Q: The target is a response regulator transcription factor from Sphingobacterium, possibly just one domain of it.

Target sequence: MEKVNIAIISNVRKLRCAYRILFDQDAQSPARIVLEGPSIETFGGKIDSLGKIDFLFLDYRLVLNNTALFFSLLNDYFPRTPIFLIVDKQHFKEAQRCTNYIKAFLSTDLHPAQLFSSIRETAKCHSYF

Starting minibinder: MKIKIDSEDFLLNVAASAFMSVVKLSQGGDADDFTFDDEFEEVMKLLKELEEIDDDDDDDDEIYEKINKIRLDIIDAGKKIVELRKKQ

Modelled complex:
């Protein structure tokens, strides 16, 4: 299976770096980070010059204050792109307001092998929508 | 301040996966092959260093290199534990 292209948006540098390291350094990685930044505005002007983005990894912190507005803006930049919301156990209940806008939640406790399996399964099944 | 605990939990899981891969390669390890005493002290120090990285002062490339260095050091510490257990 060809690697899927992931964009990651998070204002937390360590989180972006951790995912990049995970996908760069593990031979079993089903994905690569092709676009990353602290905000959606970081990608203005570059989106048209980039290849297809298969999945969007989004930090929950960015969407809690103006949830509907942010997802509307995000859809303008990444129309029809499945969104996975990165969230920790302590904030999972608060993040539930996002359920109808996203494909799935990604726990920060998730073992890398489980993350890889989830990516592969979604890549196989996304065409059924 | 512990605001970064979510990203540190993910990084700990990446390091744990690397450690468990070393155990798996040992083949002979079973459920009783790990104590959590002195031999894990280096791993715990490295996990604390990961938690203490202040990403406000560094750029993204510097943070990447710091985290990857700690990840590699955790992998190396895990290999030493596996080698030590093989000699027993």
């Amino acid at each position: 299976m060809e690697k899927v292209n992931i964009a990651i948006i998070s204002n937390v540098r360590k989180l972006r770096c951790a995912y990049r390291i995970l996908f760069d350094q593990d031979a079993q990685s089903p994905a690569r980070i092709v676009l990353e930044g602290p905000s959606i505005e970081t990608f203005g002007g570059k989106i048209d010059s980039l290849g297809k983005i298969d999945f969007l990894f989004l930090d929950y912190r960015l969407v809690l204050n103006n949830t509907a507005l942010f997802f509307s803006l995000l859809n303008d930049y990444f129309p029809r792109t499945p969104i996975f919301l990165i969230v920790d156990k302590q904030h999972f209940k608060e993040a539930q307001r996002c359920t109808n806008y996203i494909k799935a939640f990604l726990s920060t406790d998730l073992h890398p092998a489980q993350l890889f399996s989830s990516i592969r399964e979604t890549a196989k099944c996304h065409s059924y929508f | 301040m512990k605001i970064k605990i979510d990203s540190e939990d993910f990084l700990l899981n990446v390091a744990a996966s690397a450690f468990m891969s070393v155990v798996k390669l040992s083949q002979g390890g079973d459920a009783d092959d790990f104590t959590f005493d002195d031999e894990f002290e280096e791993v715990m120090k490295l996990l604390k260093e990961l938690e203490e990285i202040d990403d406000d002062d560094d750029d993204d490339d510097e943070i990447y290199e710091k985290i990857n260095k700690i990840r590699l050091d955790i992998i190396d510490a895990g290999k030493k534990i596996v080698e030590l257990r093989k000699k027993q």

A: All structures and outcomes here are computed, so each verdict reflects a predicted interface and not a measured affinity.

Q: Is Asn68Leu predicted to weaken or strengthen the binder's grip on the target?

A: Weaken it. Asn68, in the binder's third helix, rests against target Ile21. Leucine keeps that contact and also reaches target Gln25, while binder Tyr64 loses its hydrogen bond to Gln25. Leucine would seem a natural partner for isoleucine, and this exchange of contacts does not clearly explain the decline. The starting design remains the parent sequence.

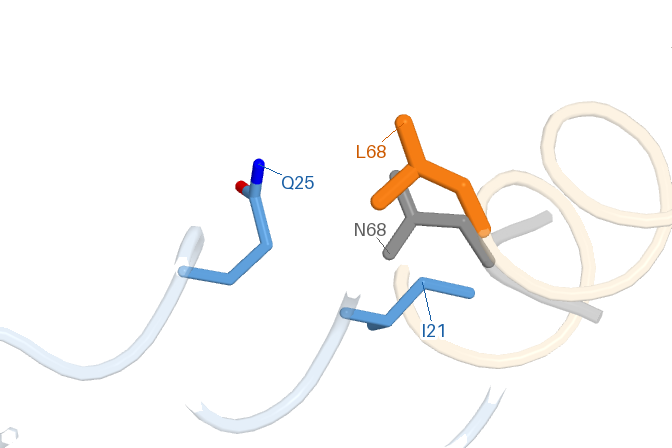
Asn68Leu beside target Ile21 and Gln25, with the old side chain gray, the new one orange and target residues blue. These views use one predicted model apiece and draw its polar contacts as dashes; some don't hold up in repeat predictions, and the text doesn't count them.

Q: Can a mutant with Glu8Ile, Asp56Tyr, Asp59Asn and Tyr64Asp out-bind the parent sequence?

A: No, it is predicted to fall far short, with no dependable binding arrangement. In the parent, binder Glu8 forms a salt bridge with target Lys14, and the binder's loop residues Asp56 and Asp59 only graze target Arg13. Binder Tyr64 lies against target Arg20 and Ile21 and hydrogen-bonds to target Asp24 and Gln25. Aspartate there would put negative charge near Asp24, but with four changes together, none can be singled out.

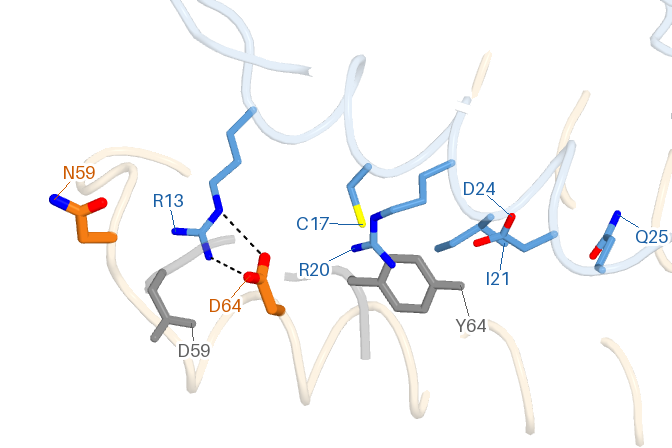
Tyr64Asp and Asp59Asn, with target Arg13, Cys17, Arg20, Ile21, Asp24 and Gln25.

Q: What is Arg71Tyr likely to do to binding?

A: Likely diminish it greatly. Binder Arg71, in the third helix, only brushes target Ile21 and Gln25, yet the mutant cannot be placed reliably on the target. Such faint contacts do not account for so large a drop. The parent sequence stays.

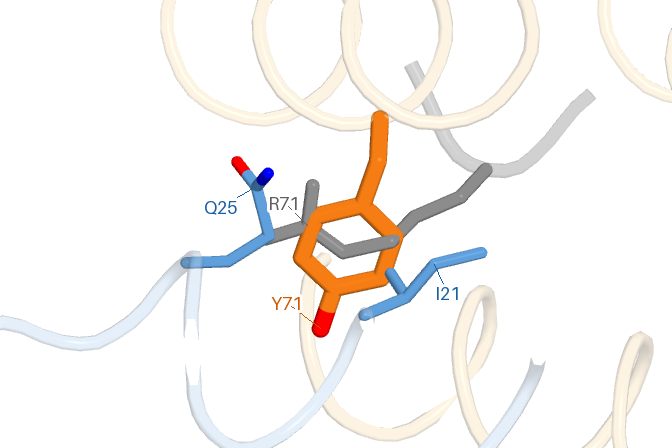
Arg71Tyr near target Ile21 and Gln25.

Q: Any predicted binding penalty from Ser7Asp?

A: None, and no bonus either. Ser7, in the binder's opening loop, touches target Leu15. Aspartate finds no lasting partner, while binder Asn68 picks up a contact with target Gln25. The serine contact appears dispensable, and the change is not carried forward.

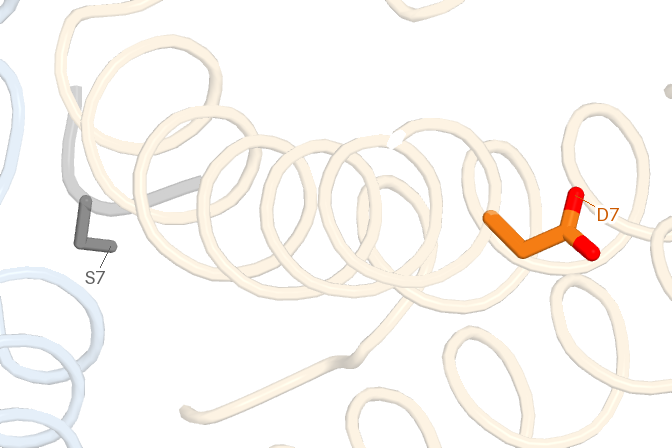
Ser7Asp, with the old binder laid onto the new pose and no target residue close enough to draw.

Q: Do Lys4Leu, Glu8Pro, Ile53Tyr and Tyr64Thr together loosen or tighten the modelled grip?

A: They loosen it drastically, leaving no trustworthy complex. Binder Lys4 has no regular partner, but the parent's Glu8 and Ile53 both engage target Lys14, the first by charge and the second through its backbone and by close packing. Threonine is also much shorter than the tyrosine that spans target Arg20 to Gln25. Any of these could matter, and the set is dropped.

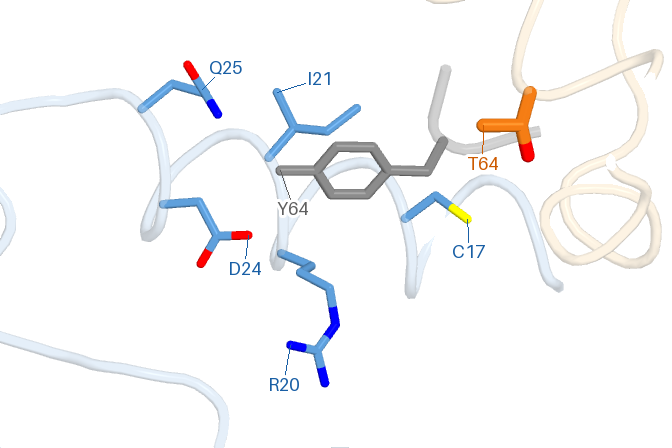
Tyr64Thr near target Cys17, Arg20, Ile21, Asp24 and Gln25, with the mutant laid onto the earlier design's pose.

Q: Can Tyr64Leu alone outdo the parent sequence in predicted binding?

A: No, it falls far short, and its position on the target becomes uncertain. Leucine could offer a greasy surface to target Ile21, but it has neither the flat ring that lies along target Arg20 nor the hydroxyl for bonding to target Asp24 and Gln25. This site probably needs more than hydrophobicity.

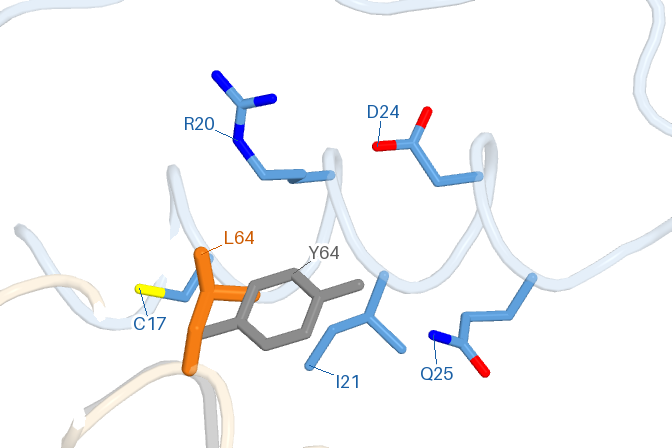
Tyr64Leu with target Cys17, Arg20, Ile21, Asp24 and Gln25.

Q: What is Tyr64Ile likely to do to binding?

A: Likely diminish it severely, again without a credible bound structure. Isoleucine branches close to the backbone and, like leucine, cannot make the tyrosine's hydrogen bonds. Both results suggest that this target helix favors a long aromatic side chain with a polar tip, though they do not separate ring from hydroxyl. Tyr64 stays.

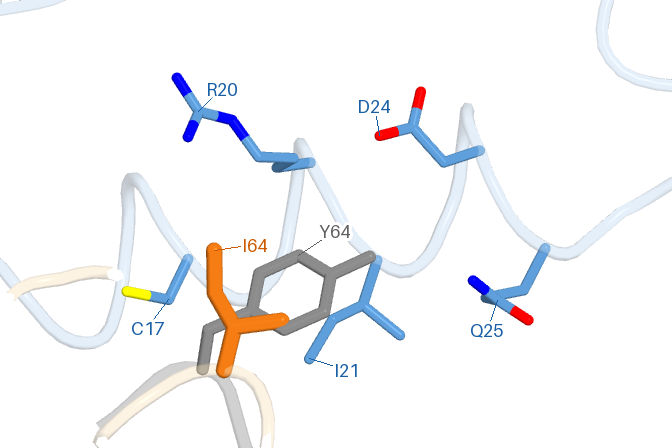
Tyr64Ile with target Cys17, Arg20, Ile21, Asp24 and Gln25.

Q: Does Ile67Leu carry a predicted binding penalty?

A: No, nor a bonus. At this third-helix position, both side chains nestle against target Lys14 and Ile21, and binder Asn68 adds a contact with target Gln25. The two isomers seem to supply much the same nonpolar surface. The parent sequence is unchanged.

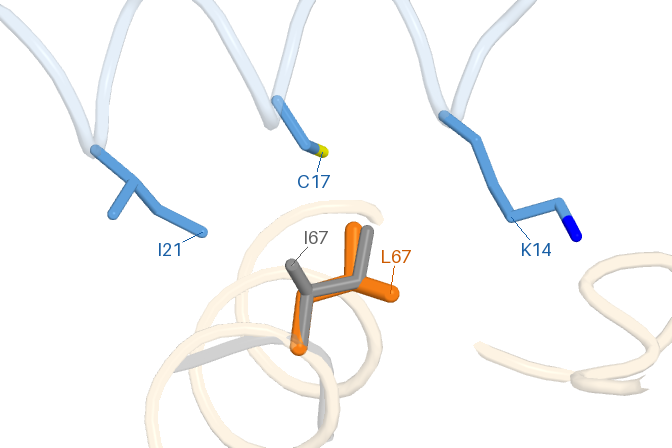
Ile67Leu among target Lys14, Cys17 and Ile21.

Q: Is Glu8Asp expected to weaken or strengthen the grip?

A: Strengthen it, and this mutant becomes the parent sequence. The binder shifts on the target. Residue 8 gives up its salt bridge with target Lys14, and its backbone hydrogen-bonds to target Thr108, despite the like charge of target Asp109 nearby. Binder Asn13 also bonds to the Thr108 backbone, and binder Ile67 meets target Cys17, while binder Asn68 leaves target Ile21. The gain may come from better seating against the target's Thr108 loop.

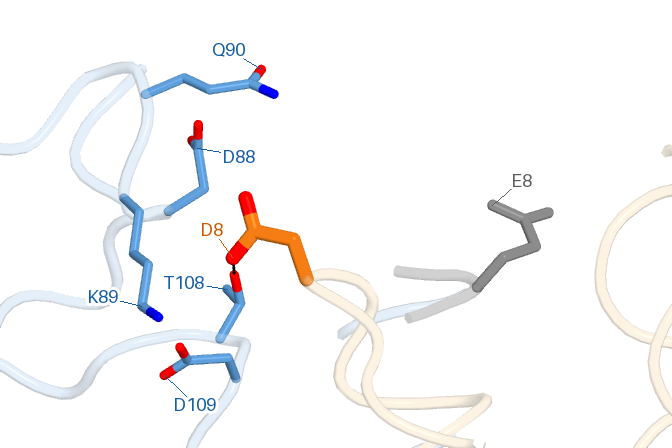
Glu8Asp near target Asp88, Lys89, Gln90, Thr108 and Asp109, with the old binder laid onto the new pose.

Q: Can the Leu11Ala mutant out-bind this parent sequence?

A: Yes, by prediction it can, and the change is kept. Leu11, in the binder's first helix, touches target Lys14 and Ala18, whereas alanine touches only Lys14. Binder Asp9 gains a salt bridge to that lysine, and binder Asn13 gains contacts with target Asp109 and the backbone of target Leu110. Binder Ile53 lets go of Lys14, and binder Phe10 loses its backbone bond to target Thr108. A smaller side chain may give the helix room to settle.

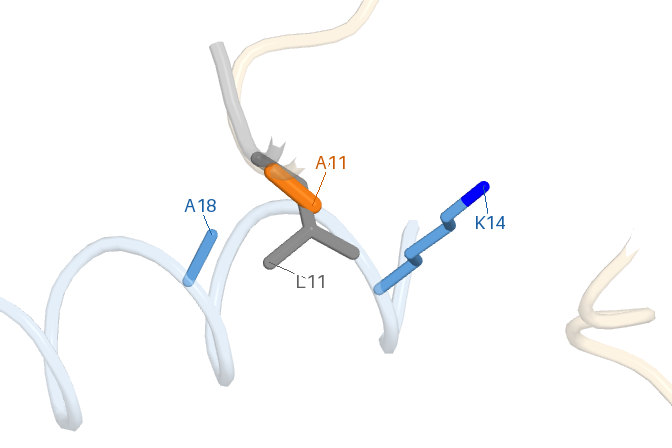
Leu11Ala beside target Lys14 and Ala18.

Q: What are Asn13Leu, Val14Ala, Asp59Ala and Asn68Asp likely to do to binding?

A: Likely diminish it sharply, since no convincing complex emerges. Leucine cannot reproduce the side-chain hydrogen bonds from binder Asn13 to the backbone of target Thr108 and Leu110. Alanine offers target Leu22 less surface than binder Val14 does. The other changes remove a charge near target Arg13 and add one beside the nonpolar target Ile21. Their shares cannot be separated, and none is kept.

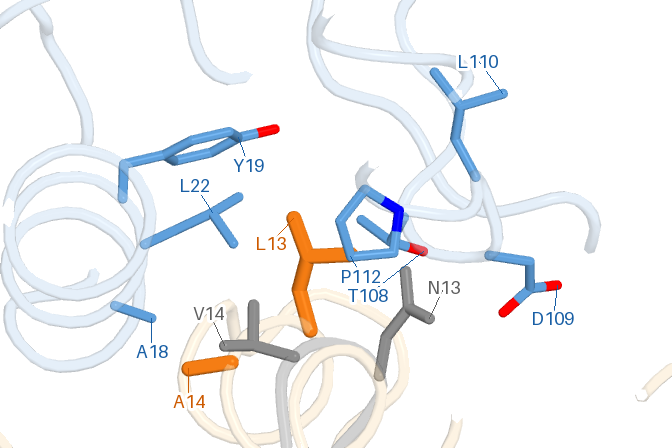
Asn13Leu and Val14Ala, with target Ala18, Tyr19, Leu22, Thr108, Asp109, Leu110 and Pro112.

Q: Any computed binding penalty from Ile5Val, Asp60Glu and Tyr64Ile?

A: Yes, a heavy one, with no reliable placement on the target. Binder Ile5 scarcely reaches target Asp109, but Asp60, in the binder's third helix, forms salt bridges with target Arg13 and Arg16. Tyr64Ile was already very damaging in the starting design, so this mutant says little about the other two changes.

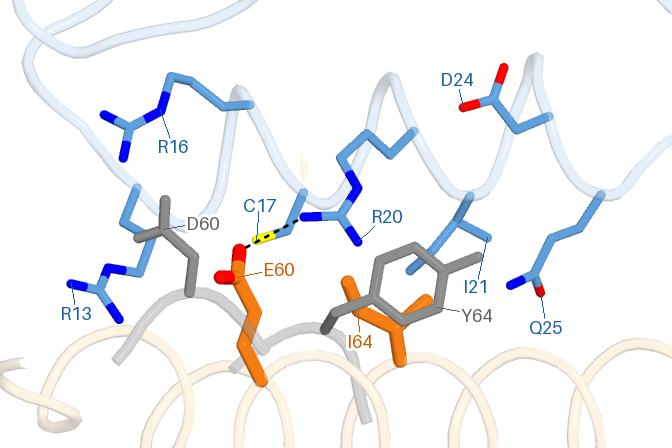
Tyr64Ile and Asp60Glu, with target Arg13, Arg16, Cys17, Arg20, Ile21, Asp24 and Gln25.

Q: Does Asp60Glu by itself weaken or strengthen the predicted grip?

A: It weakens it greatly, and the binding arrangement is again unresolved. Glutamate keeps the charge but adds a methylene. Binder Asp60 pairs with target Arg13 and Arg16 while lying near the like-charged target Glu36, so extra length may spoil the salt bridges or increase repulsion. Aspartate stays.

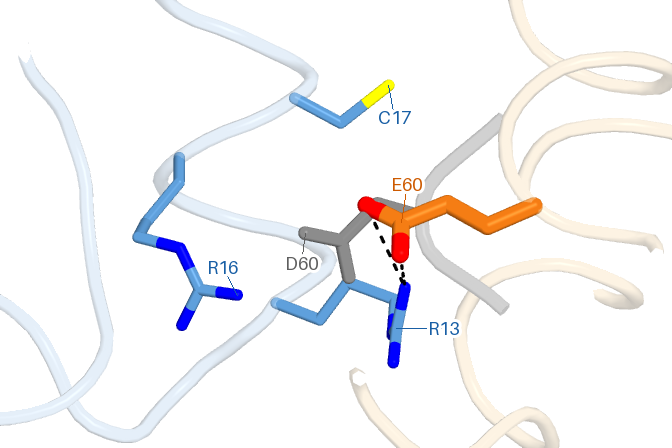
Asp60Glu beside target Arg13, Arg16 and Cys17.

Q: Can a mutant with Asn13His, Ile67Leu and Ala77Ile out-bind the parent sequence?

A: Yes, it is predicted to, and all three changes carry forward. Binder His13 still leans on target Asp109 but lacks asparagine's hydrogen bonds to the target backbone, so those are evidently not essential. Binder Leu67 keeps the contacts with target Lys14 and Ile21, and binder residue 77 has no sustained target contact before or after. Binder Phe10 loses touch with target Ala18. These contacts do not explain the gain, and no single change can take the credit.

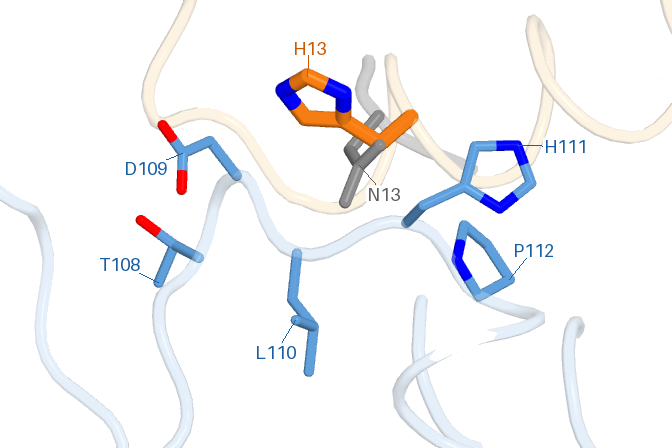
Asn13His with target Thr108, Asp109, Leu110, His111 and Pro112.

Q: What are Asp58Tyr, Ile63Met, Asn68Leu and Arg71Tyr likely to do to binding?

A: Likely enhance it, making this mutant the parent sequence. Binder residue 58 keeps its backbone hydrogen bond to target Arg13. Flexible Met63 adds target Lys14 to isoleucine's contacts with target Arg13 and Cys17. Leu68 extends from target Ile21 to Gln25, and Tyr71 covers both, as arginine does in the preceding parent. Binder Asp55 also meets target Val12, while binder Tyr64 loses its bond to Gln25.

Broader nonpolar coverage of this target helix may help. Yet Asn68Leu and Arg71Tyr each hurt the starting design alone, so their effects seem to depend on the surrounding sequence, and the gain belongs to the set.

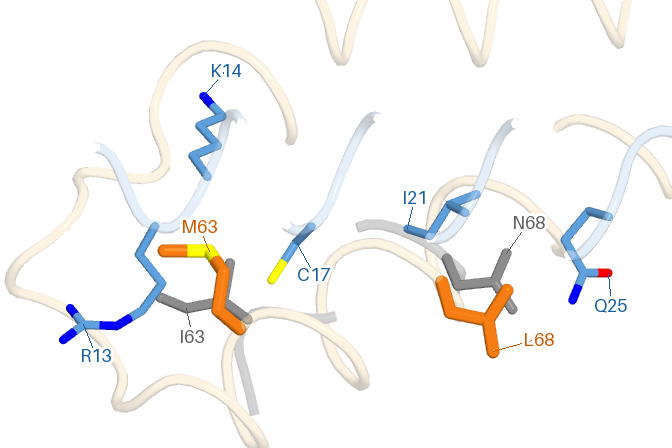
Ile63Met and Asn68Leu, with target Arg13, Lys14, Cys17, Ile21 and Gln25.

Q: Is there a predicted binding penalty from Val23Leu?

A: None, and no benefit. Neither side chain at this position in the binder's first helix stays in touch with the target, which probably explains the tie. Valine is retained.

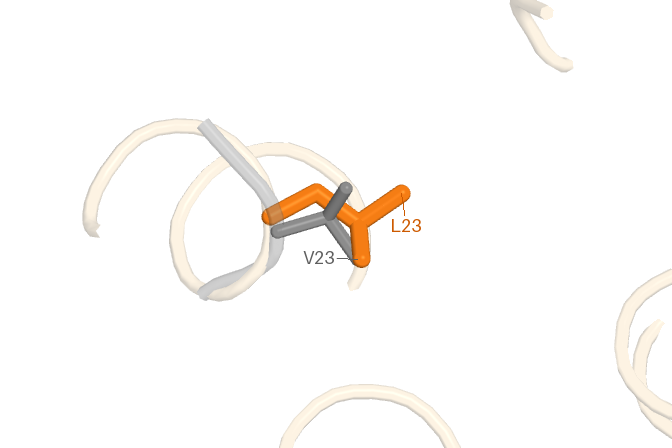
Val23Leu, with no target residue near enough to draw.

Q: Are Asp8Asn, Val14Leu and Asp55Arg expected to weaken or strengthen the grip?

A: Weaken it, so the parent sequence stands. Binder Asn8 removes a like charge near target Asp88 and Asp109, and trades a hydrogen bond to the target Lys89 backbone for one to target Gln90. Binder Leu14 reaches target Ala18 and Ile21 as well as Leu22, but binder Phe10 loses Leu22. Binder Asp55 hydrogen-bonds to the backbone of target Arg13 and Lys14, whereas arginine hardly reaches Arg13 and brings positive charge to a positive patch. That is a plausible cause, though it is not isolated.

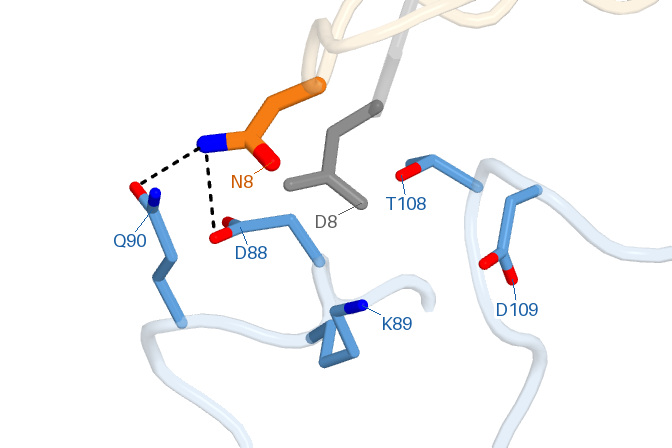
Asp8Asn with target Asp88, Lys89, Gln90, Thr108 and Asp109.

Q: Can the Asp59Pro mutant out-bind the parent sequence?

A: No, it is predicted to fall far short, with no well-defined bound position. Binder Asp59 only skims target Arg13, so direct contact explains little. It may instead help shape the loop that leads to binder Asp60, and proline both restricts the backbone and removes the carboxylate.

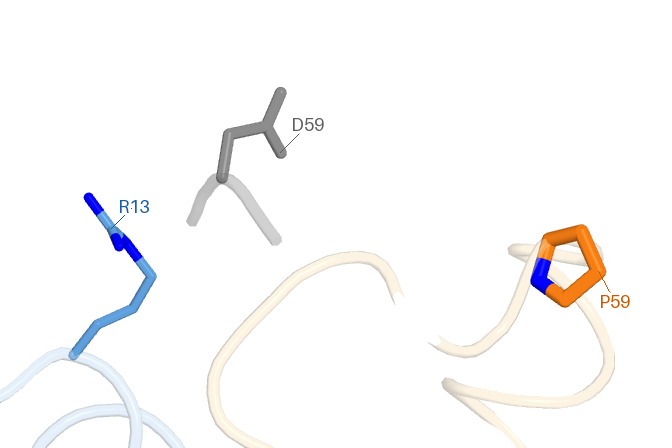
Asp59Pro near target Arg13, with the mutant laid onto the earlier design's pose.

Q: Which design comes out best overall?

A: The parent sequence that combines Glu8Asp, Leu11Ala, Asn13His, Asp58Tyr, Ile63Met, Ile67Leu, Asn68Leu, Arg71Tyr and Ala77Ile. It is predicted to bind far better than the start, with a confidently modelled interface.

Final sequence: MKIKIDSDDFALHVAASAFMSVVKLSQGGDADDFTFDDEFEEVMKLLKELEEIDDDDYDDDEMYEKLLKIYLDIIDIGKKIVELRKKQ

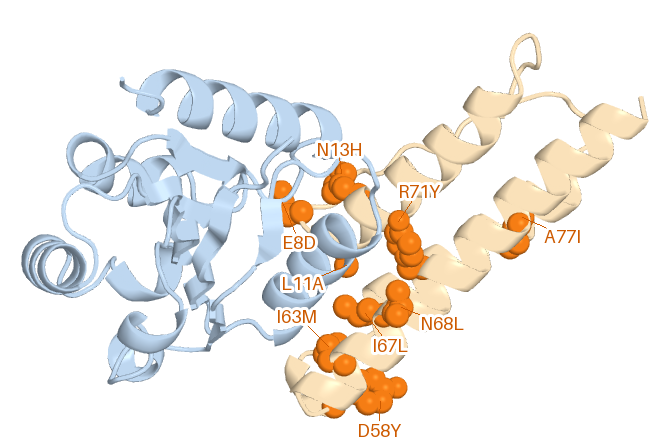
The whole final complex, with the target pale blue, the binder pale orange and side chains that differ from the start as orange spheres.

Q: What does this target want from a binder?

A: The predictions favor a short acid at binder position 60 for target Arg13 and Arg16, and tyrosine at 64 to lie along target Arg20 and Ile21 and bond to target Asp24. Around these, the best design lines the same target helix with Met63, Leu67, Leu68 and Tyr71. Binder Asp55 grips the backbone of target Arg13 and Lys14, while binder Asp9 and the backbone of binder residues 50, 51 and 53 hold Lys14.

Near the binder's N-terminus, the predictions favor aspartate at 8 beside target Thr108 and a small alanine at 11. Binder Phe10 and Val14 supply nonpolar cover for target Leu22, with Phe10 also meeting target Leu15 and Tyr19.

They disfavor aliphatic replacements for Tyr64, a longer acid at 60, proline at 59 and, less certainly, positive charge at 55. Leucine at 68 and tyrosine at 71 are favored only in combination with other changes.